Target, a bacterial methylated-DNA-[protein]-cysteine S-methyltransferase DNA binding domain-containing protein: MAKHSDELAQQILTVVDLIPRGQVASYGQVARLAGLPQHARLVGYVLKQLDAGADLPWHRVINSQGKIGLGKLDDDGANVQQQKLLAEGVAVIAGKIDLKKYQWKG

Starting nanobody (VHH): EVQLVESGGGLVQPGRSLTLSCAASGFAIATSLMGWYRQAPGKQRELVAAIYGTILTYADSVKGRFTISRDNAKNSIYLQMNSLRPEDTALYYCARTEFSLNGPALIVWGQGTQVTVSS

Backbone model:
Amino acid sequence: MAKHSDELAQQILTVVDLIPRGQVASYGQVARLAGLPQHARLVGYVLKQLDAGADLPWHRVINSQGKIGLGKLDDDGANVQQQKLLAEGVAVIAGKIDLKKYQWKG
Amino acid sequence: EVQLVESGGGLVQPGRSLTLSCAASGFAIATSLMGWYRQAPGKQRELVAAIYGTILTYADSVKGRFTISRDNAKNSIYLQMNSLRPEDTALYYCARTEFSLNGPALIVWGQGTQVTVSS
């Protein structure tokens, strides 16, 4: 495992941890705050590599149009990201979040 | 070796102010996630404020009263605590948190500095 790629992942994960409960951030926003502008895809790559039970608030990261991912489902077939966001009071309607209301200003 | 040394705690009356300091050695705070935590007797340790790059985060209970800041030249962070209340009484810790993909976050703690707010 390359030491440089661990440092980039650490920078990204640190920014993700700081997204406040009840707010969301885009992949590009996380990348900029991590000091990695133009690297939104790297953010997605790093978050994909997290263990399923990770405590980091990966669920608060969404695309620039306010859409959640189609990825992980729970045992009942519900979208895990959506369920975590709803638990924080973030409204998710048809996979979309109102960025004017919920986007982190960081 | 990584070390964090807190100072500035004390006994103060409600409504007064204190400034806590945390001097770090063994690493650069400028590129680290630094935070202030507190633990009241019989309670869990809770985050008070954190700083990373340009990002500042505060617990809801201290927003508007506490300010975290950083001085890179002194490799130190500070917590300005205004309008102190009895419920702010706790042992205050400085911490550095390092996340990774493959395991729990690694946290280095200072020894703590006591803040007591009482009439």
């Amino acid at each position: 495992m390359a030491k440089h790629s661990d440092e980039l992942a650490q920078q990204i994960l640190t920014v993700v941890d700081l997204i406040p409960r009840g707010q969301v951030a885009s992949y590009g926003q996380v990348a900029r705050l991590a000091g990695l502008p133009q690297h939104a895809r790297l953010v997605g790559y790093v978050l994909k590599q997290l263990d399923a039970g990770a405590d980091l608030p990966w669920h608060r990261v969404i695309n620039s149009q306010g859409k959640i991912g189609l990825g992980k489902l729970d045992d009942d077939g519900a979208n895990v990201q959506q369920q975590k966001l709803l638990a924080e009071g973030v409204a998710v309607i048809a996979g979309k979040i109102d960025l004017k209301k919920y986007q982190w200003k960081g | 070796e990584v070390q964090l040394v807190e100072s500035g705690g004390g006994l103060v009356q409600p409504g007064r102010s204190l400034t806590l300091s945390c001097a770090a050695s063994g690493f650069a705070i400028a590129t680290s996630l630094m935070g202030w935590y507190r633990q009241a007797p019989g309670k869990q340790r809770e985050l008070v404020a954190a700083i990373y790059g340009t990002i500042l985060t505060y617990a809801d209970s201290v927003k508007g009263r506490f300010t975290i800041s950083r001085d890179n030249a002194k490799n130190s962070i500070y917590l300005q605590m205004n309008s102190l209340r009895p419920e702010d009484t706790a042992l205050y810790y400085c911490a550095r948190t390092e996340f990774s993909l493959n395991g729990p976050a690694l946290i280095v703690w200072g020894q703590g500095t006591q803040v007591t707010v009482s009439s």

The site was a largely helical surface where hydrophobic target residues such as L13, V15 and L18 lay beside polar Q10 and T14 and acidic D17. The nanobody approached it with L33 in CDR1, Y52 and I55 in CDR2, and E98, F99 and L101 in CDR3. Numbering is sequential along each chain, and both chains have an L33. All structures and outcomes here were computed, not measured.

## Design 1: L33D

L33D was predicted to impair binding severely. The CDR1 leucine had rested against target T14 and L18, and the variant could not be placed reliably on the target. A charged carboxylate was probably a poor partner for these methyl-bearing side chains.

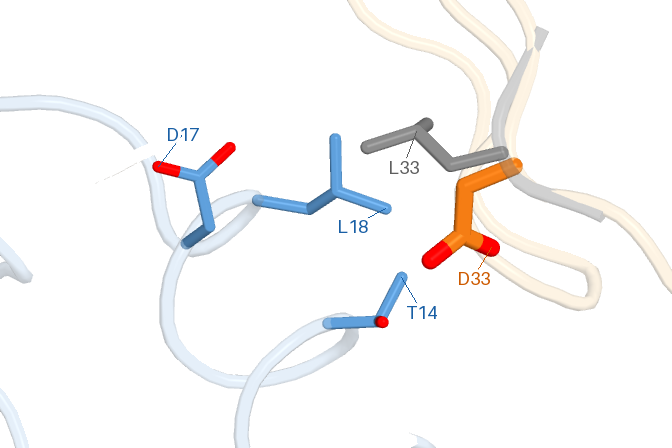
L33D overlaid on the earlier pose near target T14, D17 and L18, with the old side chain gray, the new one orange and target residues blue. Only one of the repeated predictions is pictured each time, with dashes for its possible hydrogen bonds; only those that persist from model to model count as bonds in the text.

## Design 2: I55M

I55M was predicted to be strongly deleterious. In CDR2, isoleucine had nestled among target V15, L18, L33 and W104, whereas methionine gave no dependable binding arrangement. Methionine is also hydrophobic but is longer and unbranched, suggesting that shape mattered here.

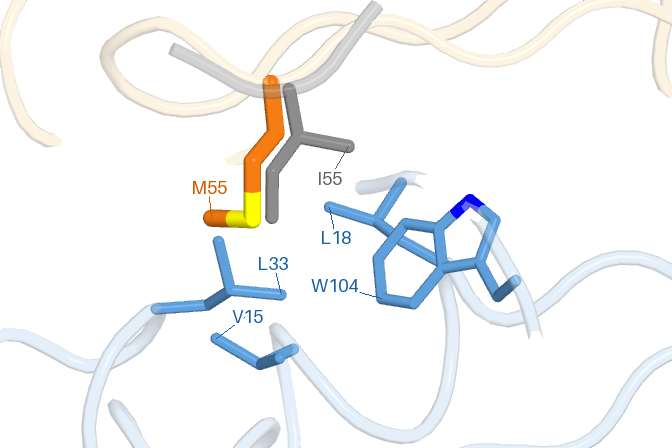
I55M beside target V15, L18, L33 and W104.

## Design 3: I55Y

A large loss of binding was predicted for I55Y. The nanobody's placement was again uncertain, so no new contacts could be assigned. A bulky phenol may not have fitted the hydrophobic patch that held isoleucine.

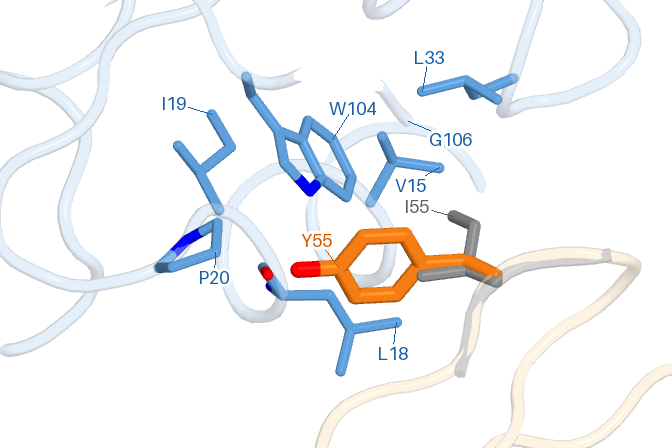
I55Y overlaid on the earlier pose, with target residues including V15, L18, L33 and W104.

## Design 4: T97K

T97K was predicted to improve binding and became the working design. Threonine at this CDR3 position had made no lasting contact, but lysine reached target D17 and formed a salt bridge, the likely source of the gain. Binder L33 also met D17, and binder T57 hydrogen-bonded to the target L18 backbone, although binder I55 and L101 lost some packing.

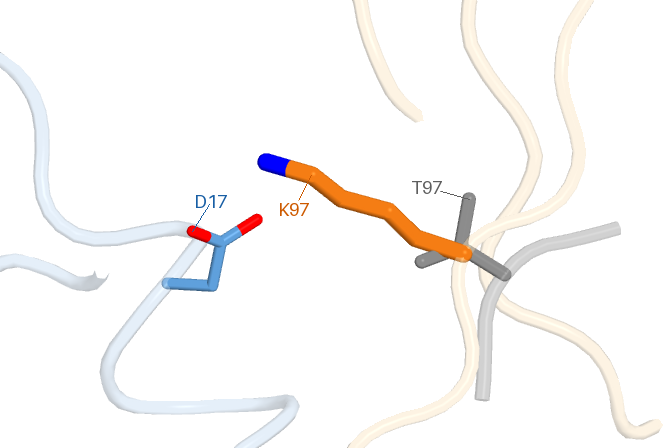
T97K beside target D17.

## Design 5: Y52T+E98Q

Together, Y52T+E98Q were predicted to be deleterious. The CDR2 tyrosine had covered target T14, V15 and L18, while threonine reached only T14, with a hydrogen bond. In CDR3, glutamine merely grazed target Q10, to which glutamate had hydrogen-bonded. Either loss could have contributed.

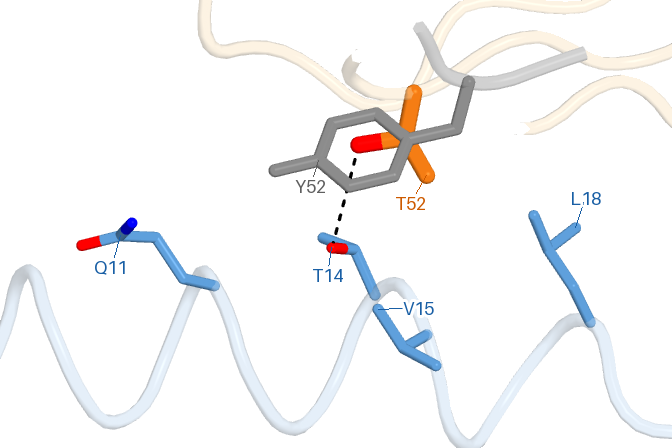
Y52T beside target Q11, T14, V15 and L18.

## Design 6: I55F

I55F was predicted to impair binding greatly. Phenylalanine kept isoleucine's contacts with target L18, L33 and W104, but binder L33 lost target D17 and L18, and binder Y52 lost target V15. The larger ring may have held its neighbours away from the surface.

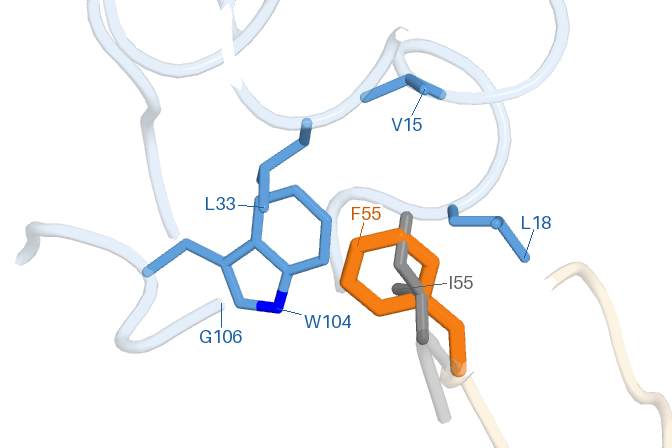
I55F among target V15, L18, L33, W104 and G106.

## Design 7: Y52F+T57K

Y52F+T57K was predicted to be neutral and was not kept. Phenylalanine retained tyrosine's contacts and added target Q11, suggesting that the hydroxyl was dispensable. At CDR2 position 57, the hydrogen bond moved from the backbone of target L18 to that of D17. Binder K97 lost its salt bridge while I55 and L101 regained packing, changes that may have cancelled out.

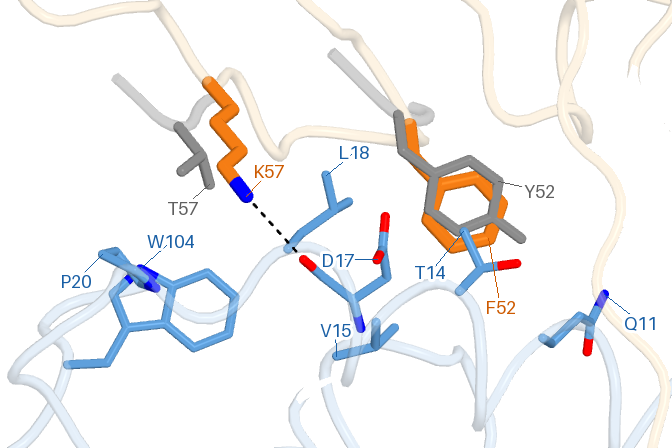
Y52F+T57K with target residues including Q11, T14, V15, D17 and L18.

## Design 8: F99P

F99P left predicted binding about the same and was set aside. Proline preserved this CDR3 position's contacts with target L13, D17 and L56 but lost T14, while binder L101 gained target L50. The aromatic ring therefore seemed unnecessary.

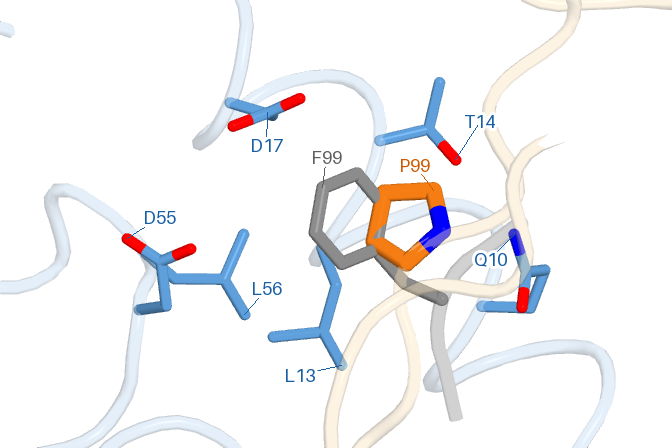
F99P with target residues including L13, T14, D17 and L56.

## Design 9: L33F

The prediction for L33F was strongly deleterious. Phenylalanine still touched target T14 and L18 and lost only D17, which hardly explained so large an effect. The ring may have been too bulky for this CDR1 position.

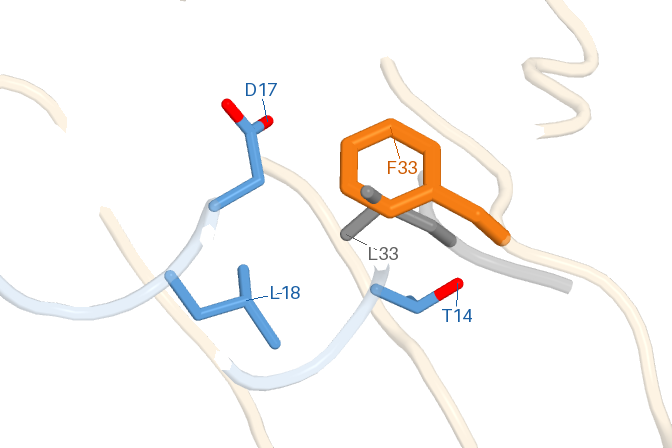
L33F beside target T14, D17 and L18.

## Design 10: E98H

E98H was predicted to be neutral, and the working design stood. Histidine stayed against target Q10 without glutamate's hydrogen bond, implying that neither the bond nor the negative charge was essential.

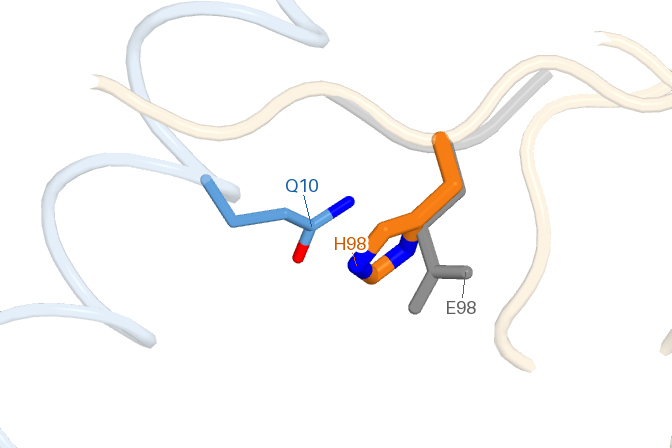
E98H beside target Q10.

## Design 11: N102K

No appreciable change in binding was predicted for N102K, and it was not adopted. Neither side chain at this CDR3 position engaged the target consistently. Binder L33 lost target D17 and binder T57 lost its hydrogen bond, apparently at little cost.

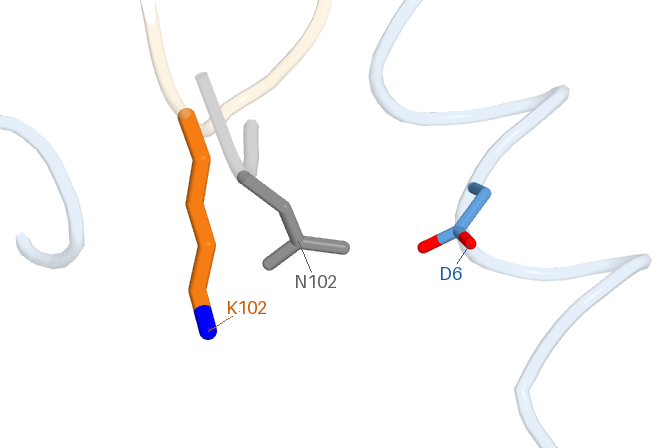
N102K shown with target D6.

## Design 12: I55W

I55W was predicted to be highly deleterious. Tryptophan kept target L18 and L33 but touched G106 in place of W104, and binder T57's hydrogen bond disappeared. The indole was probably too large to settle where isoleucine had.

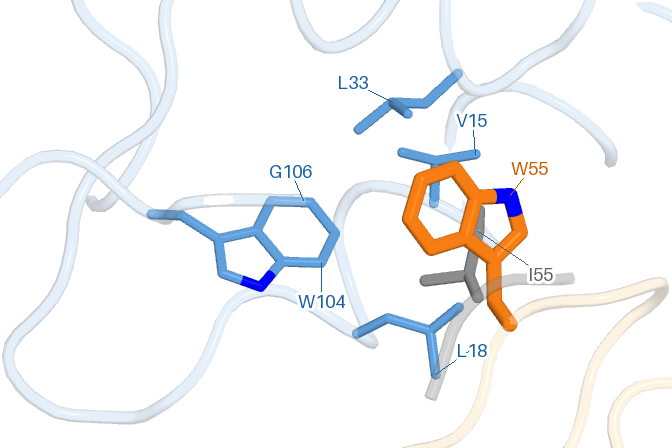
I55W among target V15, L18, L33, W104 and G106.

## Design 13: Y52L

Y52L was predicted to impair binding. Leucine maintained contact with target T14 and L18 but no longer reached V15. A broad aromatic face seemed to cover this stretch of helix better than a smaller aliphatic group.

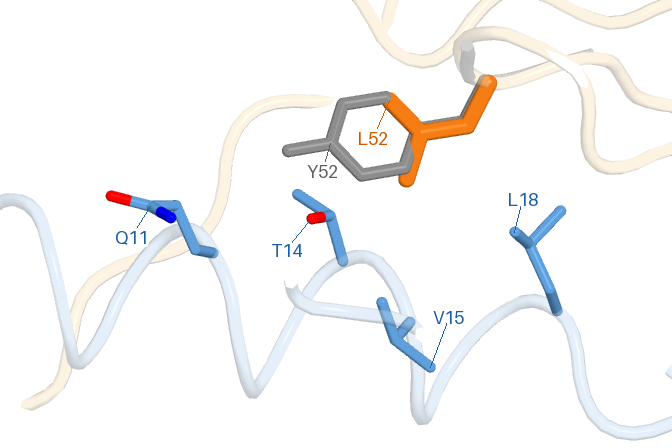
Y52L beside target Q11, T14, V15 and L18.

## Design 14: F99L

F99L was predicted to be beneficial and joined T97K in the working design. Leucine kept target L13, T14 and D17 and gave up L56, while binder L101 recovered target L13 and L50. Leucine may have let CDR3 settle more closely while preserving the T14 contact that proline had lost.

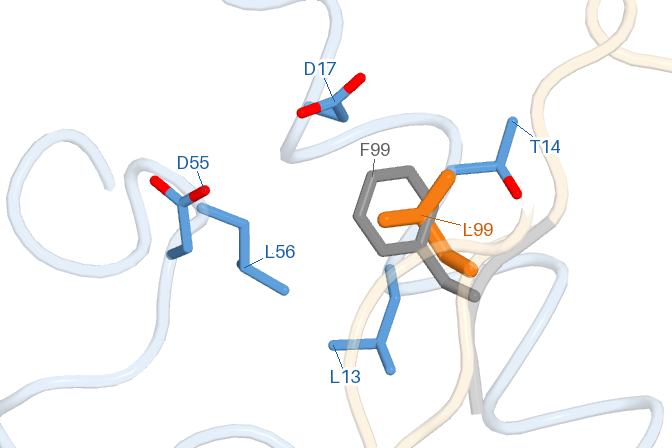
F99L beside target L13, T14, D17, D55 and L56.

## Design 15: I55R+L99P

I55R+L99P was predicted to impair binding sharply. Arginine touched only target L33, losing L18 and W104. Proline exchanged target T14 for L56 and made a backbone hydrogen bond to Q10. Placing a charge in the hydrophobic patch was the likelier main cause, given proline's earlier neutrality against phenylalanine, but the pair also removed the favorable leucine.

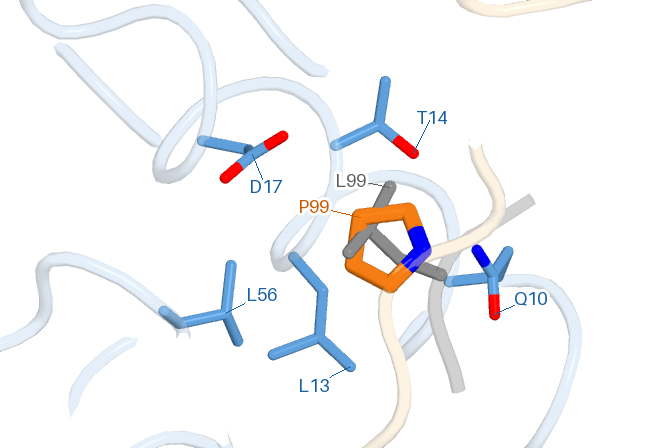
L99P beside target Q10, L13, T14, D17 and L56.

## Design 16: K97R

K97R was predicted to be deleterious. Arginine retained the salt bridge with target D17, packed against that residue and added a hydrogen bond to the target D55 backbone. These contacts did not explain the decline, a reminder that extra interactions need not improve a prediction.

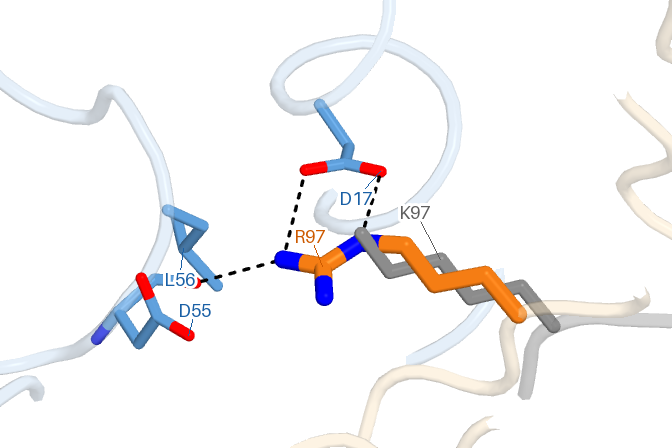
K97R beside target D17, D55 and L56.

## Design 17: T57K+E98T

T57K+E98T was predicted to improve binding, and both edits were kept. Lysine lay against target L18, as threonine had, while binder T98 only brushed target Q10 and lacked glutamate's hydrogen bond. The contacts offered no clear reason for the gain, and neither edit could be credited alone.

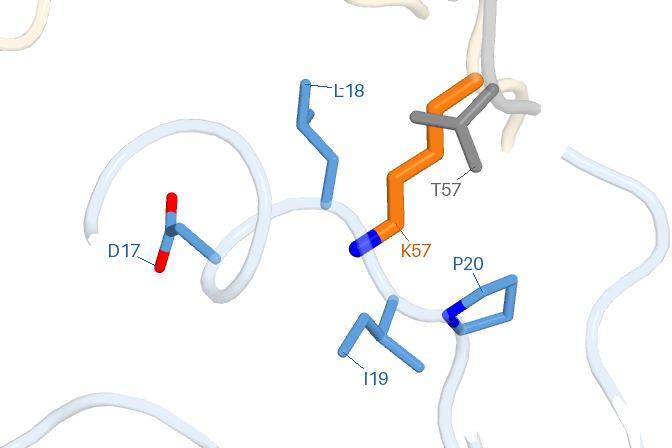
T57K beside target D17, L18, I19 and P20.

## The resulting nanobody

Design 17 was the best overall. It carried T57K+T97K+E98T+F99L and was predicted to bind far better than the starting nanobody, with a confidently modelled interface.

Final sequence: EVQLVESGGGLVQPGRSLTLSCAASGFAIATSLMGWYRQAPGKQRELVAAIYGTILKYADSVKGRFTISRDNAKNSIYLQMNSLRPEDTALYYCARKTLSLNGPALIVWGQGTQVTVSS

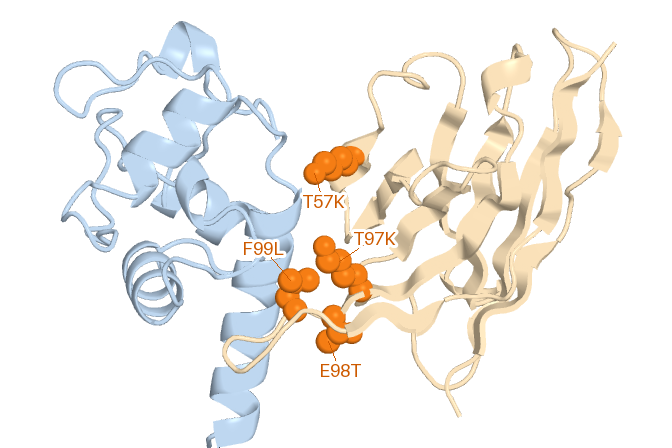
The whole final complex, with the target pale blue, the binder pale orange and side chains that differ from the start as orange spheres.

## What this target wants from a binder

The predictions favored closely fitting hydrophobic side chains around target T14, V15 and L18: leucine at binder position 33, an aromatic ring at 52, and isoleucine at 55, which also reached target L33 and W104. In CDR3, they favored lysine at 97 to pair with target D17, and leucine at 99 against target L13 and T14. Binder L101 covered target A9, L13, V46, Q49 and L50, although no alternative was tried there. Binder K57 and T98 were favored as a pair, and positions 98 and 102 appeared tolerant of change.

The predictions most strongly disfavored aspartate or phenylalanine at binder position 33 and every replacement tried at 55, whether flexible, aromatic or charged. They also argued against smaller, nonaromatic side chains at 52 and against arginine at 97.